The surface this nanobody covers is a largely hydrophobic face of a helical stretch, together with the loops and strand beside it. The target is an HTH LytTR-type domain-containing protein from Spirosoma.

Target sequence: MNHRPFSLARQVCYLSGEQNYTWTHLLSGYRDLRRGPLALVAQYYPSFLRIHKQYVINPEYLLQIHQQTRSQKRPLFDVELVGGVRLPIAQSRVYTLLPVLQSMLQRNQSQTCSRSCRKAKKTNQILI

Starting nanobody: EVQLVESGGGLVQAGGSLRLSCVASGITFDSGWMAWYRQPPGNERDWVATISGRQTIYADSVKGRFTVSRDNAKNTLYLQMNSLEPEDTATYYCWDYDDEIWGQGTLVTVSS

Backbone model:
């Protein structure tokens, strides 16, 4: 049971699970340990997307999707989040996650760098 | 046990409309992540639309024509399909990201 209030969704970059405990990783760089498995803690962040057995991300902070070239038959993918964070996408989830992640990435990039807003976006990257 | 059951598929003329339903049972349907996929004959399953809370995300091929929504009280996910084209012919599947389960699918055939 968690007695402290959970951080606001906009302050959290991602969650990581460790058996019956979950770290909330804040944009500030701090991390806060919460009692409960990842699935339980993630219920407080319904806008977050689970990408791995151990990771749930805030998709607003998705910056890039990287392909690892370890195997051409079954390529591995990572997400890159703000702050230089790289997290793996579980291979079993790639098929169902990659399309929605690519669409969300495109939307995030459009909000920060659009031809109609190019000047404003260069000086106001945090507008999203 | 968690189950997803799609319904509402059928034969419809091009330009027509159809509304698909996906009823979840066995687990309380919340505001988590759910999606519609479709599998055209002889092809792989393609992403159509995703909903999480009040956010909706659409594949480019359906944007502006399809609307995903849900009624949490009824544990039901909907896909409203307007301006249907023959290319929309497929078996449509409901997907729950959290439980990682598929429904059985409902066939939509769009005639020219």
């Amino acid at each position: 049971m968690n007695h402290r209030p959970f951080s606001l969704a906009r302050q959290v970059c991602y969650l990581s699970g460790e058996q019956n405990y979950t770290w909330t990783h804040l944009l500030s760089g701090y991390r806060d340990l919460r009692r409960g498995p990842l699935a339980l803690v993630a219920q407080y962040y319904p806008s977050f997307l689970r990408i791995h057995k151990q990771y749930v991300i805030n998709p607003e902070y998705l910056l890039q999707i990287h392909q690892q070239t370890r195997s051409q038959k079954r390529p591995l993918f990572d997400v890159e989040l703000v702050g230089g964070v790289r997290l793996p996408i579980a291979q079993s989830r790639v098929y169902t996650l990659l399309p929605v992640l690519q669409s969300m990435l495109q939307r995030n990039q459009s909000q920060t760098c659009s031809r109609s807003c190019r000047k404003a976006k260069k000086t106001n990257q945090i507008l999203i | 046990e968690v189950q997803l059951v799609e319904s509402g598929g059928g034969l419809v003329q091009a330009g027509g409309s159809l509304r698909l339903s996906c009823v979840a049972s066995g687990i309380t349907f919340d505001s988590g992540w759910m999606a519609w996929y479709r599998q055209p004959p002889g092809n792989e399953r393609d992403w159509v639309a995703t909903i999480s809370g009040r956010q909706t995300i659409y594949a480019d091929s359906v944007k502006g024509r399809f609307t995903v929504s849900r009624d949490n009280a009824k544990n039901t996910l909907y896909l409203q399909m307007n301006s249907l084209e023959p290319e929309d012919t497929a078996t449509y599947y409901c997907w729950d990201y959290d439980d990682e389960i598929w429904g059985q699918g409902t066939l939509v055939t769009v005639s020219s």

All structures and binding changes here are computed by a model that evaluates predicted interfaces, and none is measured. Numbering is sequential along each chain, with no antibody scheme.

At the start, the binder's W33 in CDR1 lies against target S47, F48, L49, P59 and M104, and hydrogen bonds to the F48 backbone. Framework residues Y37, R45, W47 and W102 meet the target's helical face between Y95 and S103. CDR2 reaches target P46, V100 and M104, while CDR3 meets R93, T96, L97 and V100.

Each mutant is compared with the template, meaning the best design so far. Edits always refer to the binder.

## Positions 29, 30 and 57

Q: What do F29→I and D30→S in CDR1 do together with I57→Y in CDR2?

A: Predicted affinity increases, and all three edits enter the template. Positions 29 and 30 have no lasting target contact before or after. I57 touches only target M104, whereas tyrosine spreads across V100, S103, M104 and R107. A broad ring plausibly suits this helical face, though the gain cannot be assigned to a single edit.

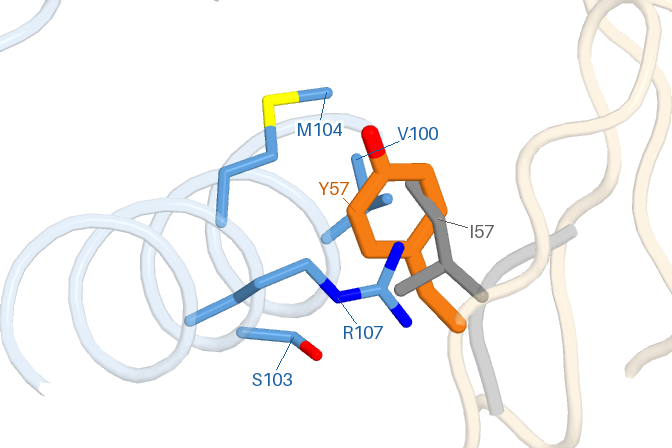
I57→Y beside target V100, S103, M104 and R107, with the old side chain gray, the new one orange and target residues blue. These views use one predicted model apiece and draw its polar contacts as dashes; the text follows the consensus of the predictions, so the two can differ.

## Positions 31, 32 and 55

Q: How does a mutant with S31→N and G32→D in CDR1 and Q55→N in CDR2 fare?

A: Predicted binding is greatly reduced, and the model cannot place the binder reliably. In the template, S31 grazes target P46, G32 makes no regular contact, and Q55 hydrogen bonds to target R107. Asparagine has a shorter reach than glutamine, but this mutant does not separate the three effects.

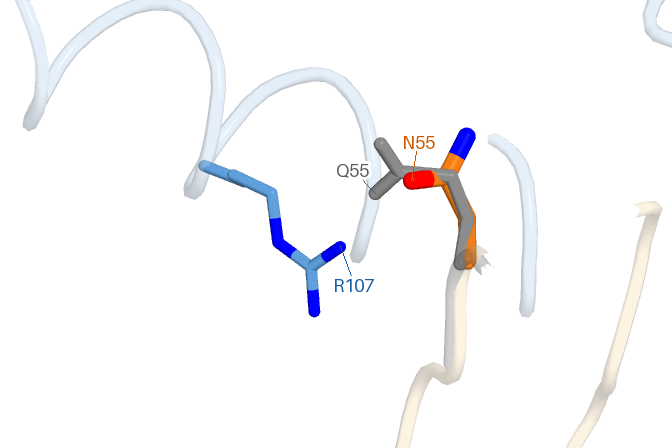
Q55→N near target R107, with the mutant laid onto the earlier design's pose.

## Positions 52 and 97

Q: What follows from S52→H in CDR2 with Y97→G in CDR3?

A: The pair is predicted to destabilize the complex severely, leaving no trustworthy binding geometry. Y97 rests on target L97 and V100, and its backbone hydrogen bonds to R93. Glycine removes that ring and loosens the loop. Histidine also adds bulk where S52 only brushes target P46 and S47, so either edit could be responsible.

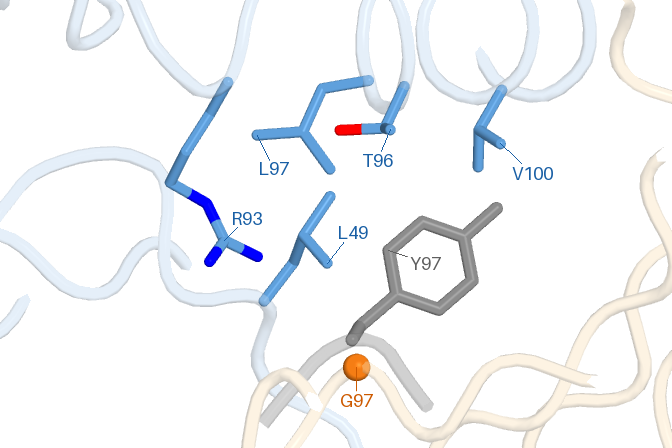
Y97→G amid target L49, R93, T96, L97 and V100.

## Position 99

Q: Does D99→N in CDR3 make a difference?

A: Predicted binding is improved, and the template takes on N99. Neither residue stays in touch with the target, so the contacts do not explain the gain. The edit removes a negative charge while preserving shape, and may act indirectly through the loop.

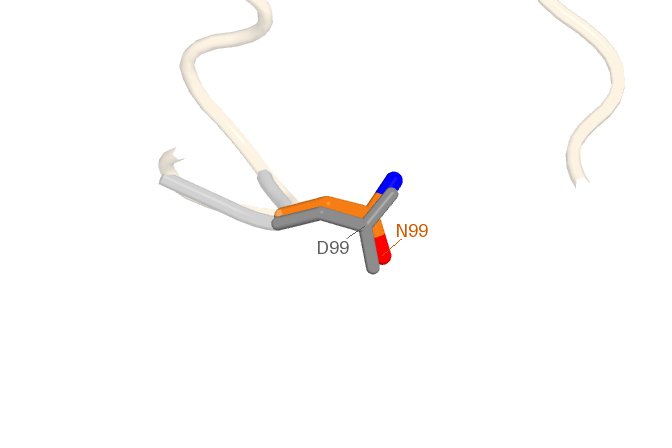
D99→N, with no target residue close enough to be drawn.

## Positions 52 and 57

Q: What happens with two arginines in CDR2, S52→R and Y57→R?

A: Predicted affinity decreases sharply, and the binder's placement becomes uncertain. Position 57 gives up the ring covering target V100, S103, M104 and R107, and a positive charge there might be repelled by R107. Arginine may also be too large at 52, where serine skims target P46 and S47.

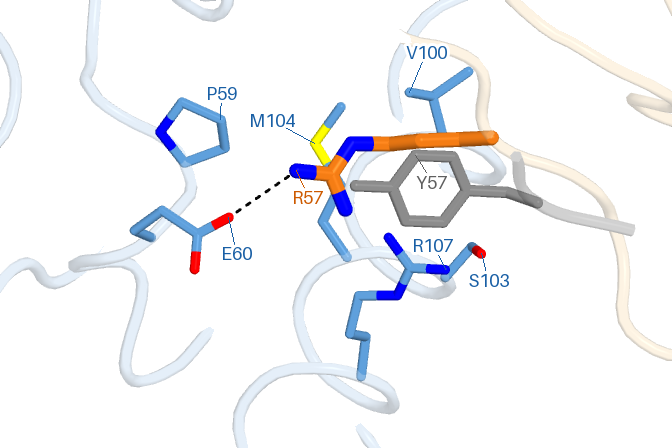
Y57→R with target V100, S103, M104 and R107 among the residues around it.

## Positions 57, 95 and 100

Q: What is the effect of Y57→M in CDR2 with W95→L and E100→D in CDR3?

A: Predicted binding is heavily reduced. M57 keeps only target M104 from the tyrosine's patch, while L95 still meets T96. The shorter D100 loses the salt bridge to target R93 and merely grazes R93 and T96.

Elsewhere, binder W33 loses its contact with M104 and a hydrogen bond to the S47 backbone. It gains contact with V100, as binder Y97 does with T96. The trimmed side chains seem to cover the helix less well, though their separate costs are unknown.

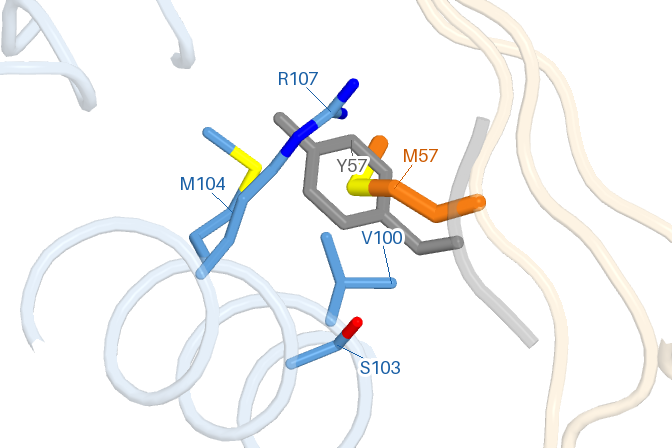
Y57→M facing target V100, S103, M104 and R107.

## Position 97

Q: What does Y97→Q in CDR3 do alone?

A: This edit is predicted to destabilize the complex greatly, and no reliable arrangement emerges. In the current template, the tyrosine lies against target L49, L97 and V100. A flexible, polar glutamine is probably a poor substitute for a ring among these hydrocarbon side chains, which fits the earlier loss involving glycine.

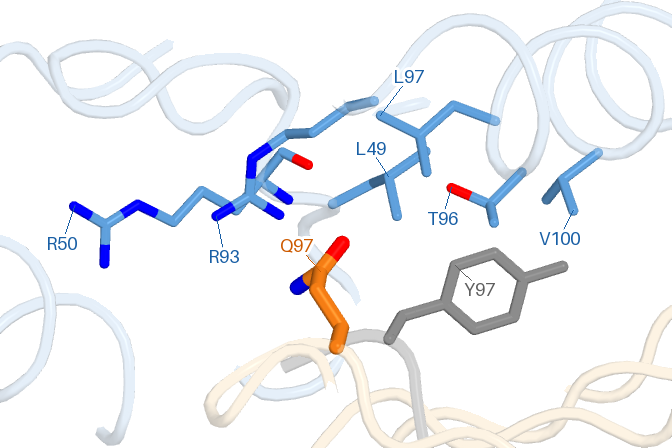
Y97→Q among target residues including L49, L97 and V100.

## Position 55

Q: And Q55→N in CDR2 by itself?

A: Predicted binding is essentially unchanged, so the template keeps Q55. The hydrogen bond to target R107 disappears, while binder Y97 picks up contact with T96. That bond appears dispensable, and this edit alone is unlikely to explain the earlier drop with S31→N and G32→D.

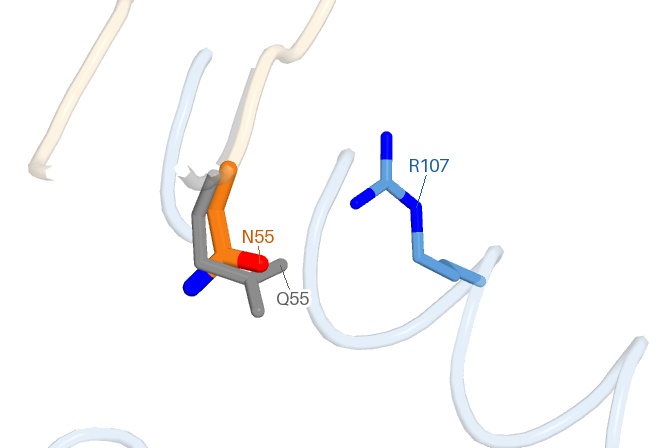
Q55→N beside target R107.

## Positions 33 and 50

Q: How do W33→F in CDR1 and T50→V in CDR2 act together?

A: There is a large decrease in predicted affinity, with no dependable model of the complex. W33 spans target S47, F48, L49, P59 and M104, and hydrogen bonds to the S47 and F48 backbones. Phenylalanine is smaller and lacks the indole NH donor. Valine removes the hydroxyl of T50, which sits against target V100. Losing the indole is a plausible cause, but it is not isolated here.

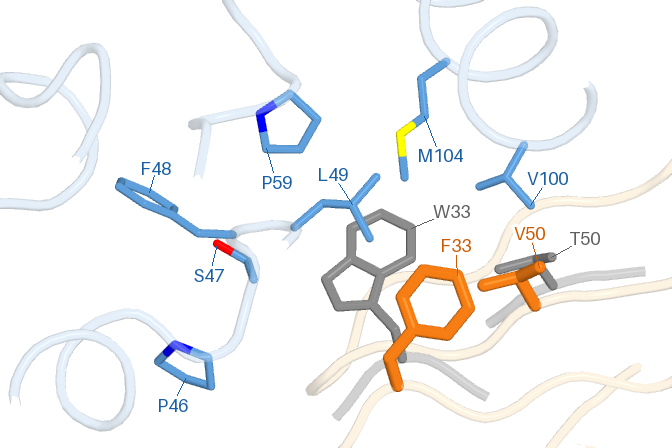
W33→F and T50→V with target residues including S47, F48, L49, P59, V100 and M104.

## Position 56

Q: What comes of T56→Q in CDR2?

A: Predicted affinity holds about level, and T56 stays. Both residues hydrogen bond to target R107 through their own backbone, which probably explains why the side chain matters little.

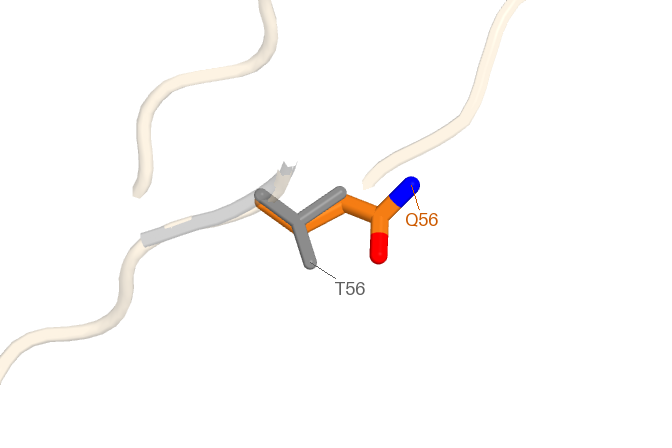
T56→Q, with no target residue near enough to appear.

## Positions 32 and 53

Q: What if two glycines change, G32→D in CDR1 and G53→V in CDR2?

A: The edits are predicted to stabilize the complex, and both join the template. V53 settles against target P46 and S47, where glycine made no consistent contact, while D32 stays off the target. Binder R54 now meets S47, Q55 rests against R107 and Y97 reaches T96, although W33 loses its hydrogen bond to the S47 backbone.

Valine against a proline ring is a sensible hydrophobic match, and replacing glycines may stiffen the loops, but the edits' shares are unresolved. D32, also present in an earlier weak mutant, is evidently tolerated in this setting.

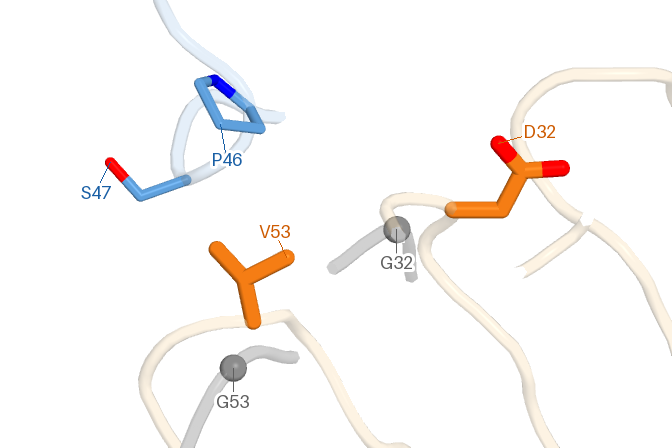
G53→V and G32→D with target P46 and S47.

## Positions 57 and 95

Q: What results from Y57→F in CDR2 with W95→S in CDR3?

A: Predicted binding is strongly reduced, and the model settles on no convincing orientation. Phenylalanine retains the ring that faces target V100, S103, M104 and R107, but drops the hydroxyl. Serine removes most of the side chain that covers target T96. That is the larger chemical change, yet the hydroxyl may matter too.

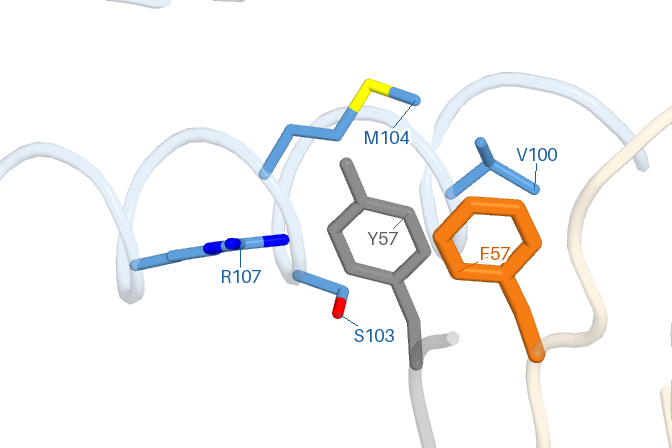
Y57→F next to target V100, S103, M104 and R107.

## Position 50

Q: How does T50→S in CDR2 compare?

A: Predicted binding barely moves, and the template retains threonine. Serine still touches target V100, so the methyl group seems unnecessary. Binder W33 regains its hydrogen bond to the S47 backbone and E100 lies against target R93, without a clear net benefit.

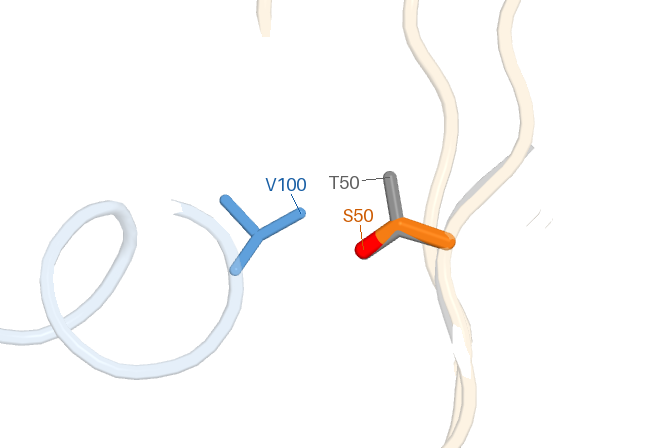
T50→S beside target V100.

## A larger ring at 58

Q: What does Y58→W in CDR2 change?

A: Predicted affinity stays much the same, and the edit is not kept. Tyrosine only brushes target S103, and tryptophan brushes S103 and R107. The added ring area apparently finds little to cover.

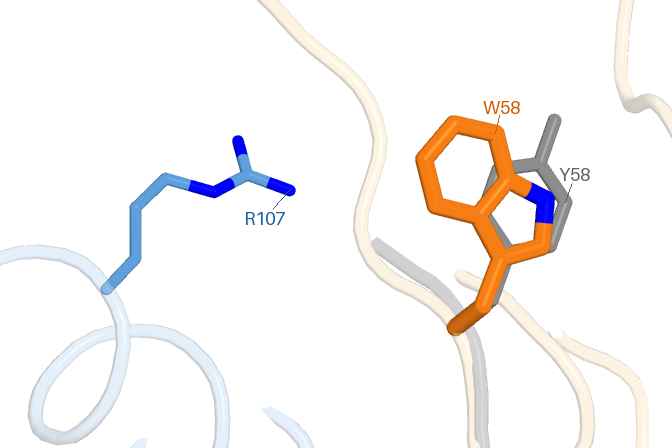
Y58→W near target R107.

## An aliphatic residue at 58

Q: What about Y58→L at the same CDR2 position?

A: Predicted binding is about unchanged, leaving Y58 in place. Leucine makes the same glancing contact with target S103. With tyrosine, tryptophan and leucine all faring alike, this position looks peripheral.

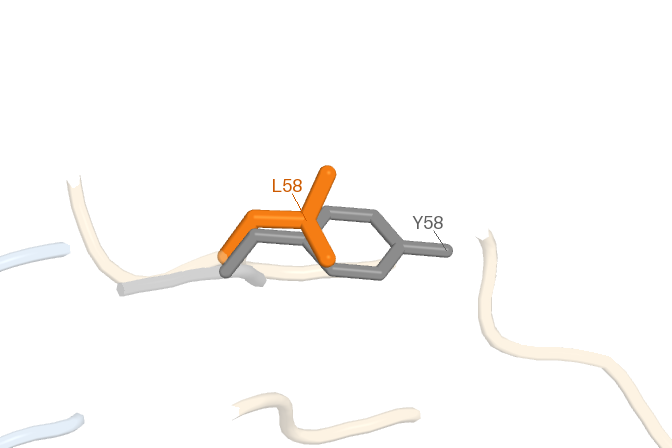
Y58→L, with no target residue within drawing range.

## Positions 53 and 95

Q: What happens with V53→S in CDR2 and W95→D in CDR3?

A: Predicted affinity decreases steeply, and the binder has no well-defined position. Serine offers less hydrophobic surface to target P46 and S47, and aspartate puts a charge where the indole covers T96. Every mutant replacing W95 has fared poorly, suggesting a need for bulk, although each also carries other edits.

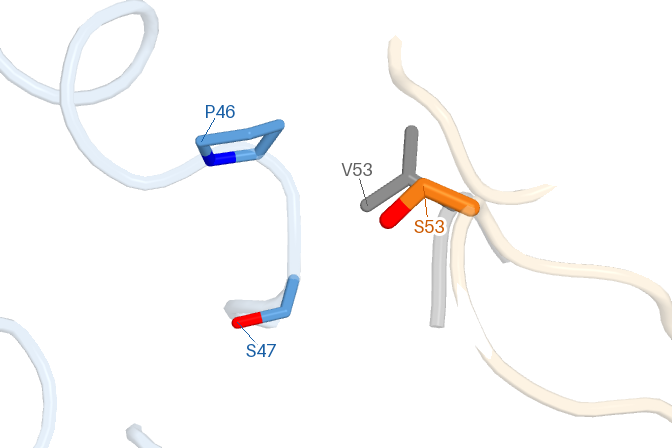
V53→S beside target P46 and S47.

## Positions 33 and 97

Q: How does W33→P in CDR1 combine with Y97→R in CDR3?

A: The combination is predicted to destabilize the complex drastically, with no credible docking. Proline can reproduce neither the tryptophan's spread from target S47 to M104 nor its hydrogen bond to the F48 backbone. Arginine brings charge to where Y97 lies on target T96, L97 and V100. Either change might suffice.

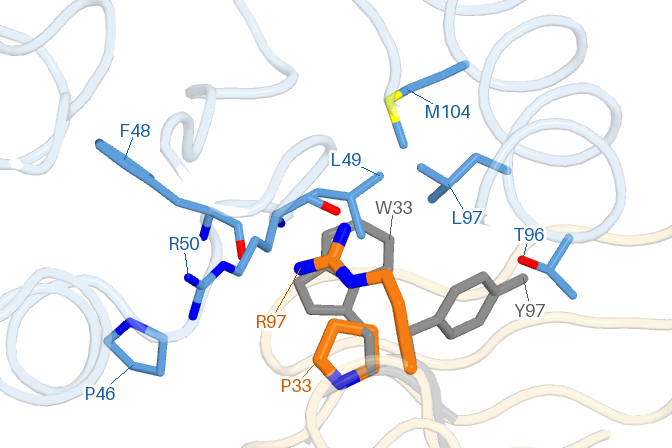
W33→P and Y97→R laid onto the earlier design's pose, with target residues including F48, L49, T96, L97 and M104.

## Position 31

Q: What is the effect of S31→E in CDR1?

A: Predicted binding is practically unchanged, so S31 remains. Glutamate makes fuller contact with target P46 than serine does, but proline offers its charge no partner, which may be why the contact adds little.

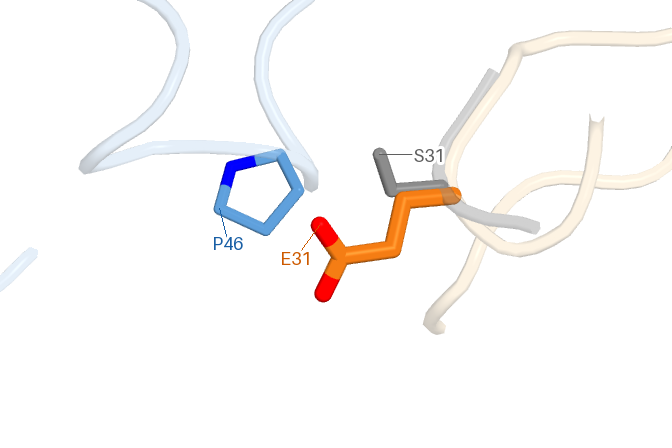
S31→E beside target P46.

## What the target wants

The best design carries F29→I, D30→S, G32→D, G53→V, I57→Y and D99→N. Its predicted binding is greatly improved over the start, and its interface is modelled with confidence.

Final nanobody: EVQLVESGGGLVQAGGSLRLSCVASGITISSDWMAWYRQPPGNERDWVATISVRQTYYADSVKGRFTVSRDNAKNTLYLQMNSLEPEDTATYYCWDYDNEIWGQGTLVTVSS

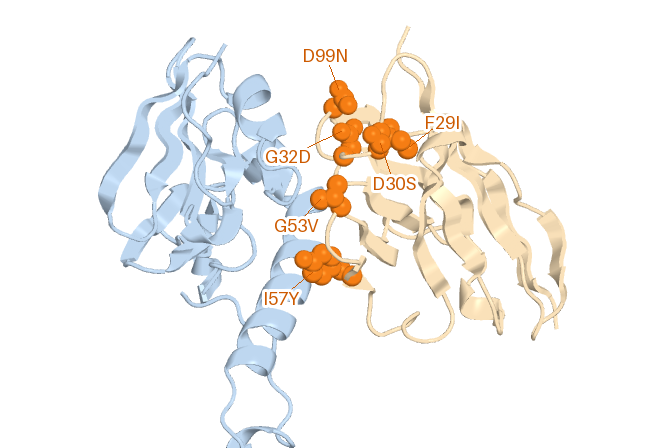
The whole final complex, with the target pale blue, the binder pale orange and side chains that differ from the start as orange spheres.

The predictions favor aromatic side chains across this surface. Binder W33 covers target S47, F48, L49, P59 and M104 and bonds to the F48 backbone. Y57 spans V100, S103, M104 and R107, Y97 covers T96, L97 and V100, and W95 rests on T96. Of these, only Y97 is shown to matter by a single edit. The unedited framework residues Y37, W47 and W102 add further cover along the helical face.

Around this core, the favored design has a compact hydrophobic residue at 53 against target P46 and S47, a small hydroxyl-bearing one at 50 against V100, and glutamate at 100 to reach R93. Neutral asparagine is preferred to aspartate at 99, while positions 31, 55, 56 and 58 tolerate the single edits tried.

The predictions argue against shrinking the central rings or swapping them for polar or charged groups. Bulky residues at 52 and a shorter acid at 100 also call for caution, though both appear only in combined edits.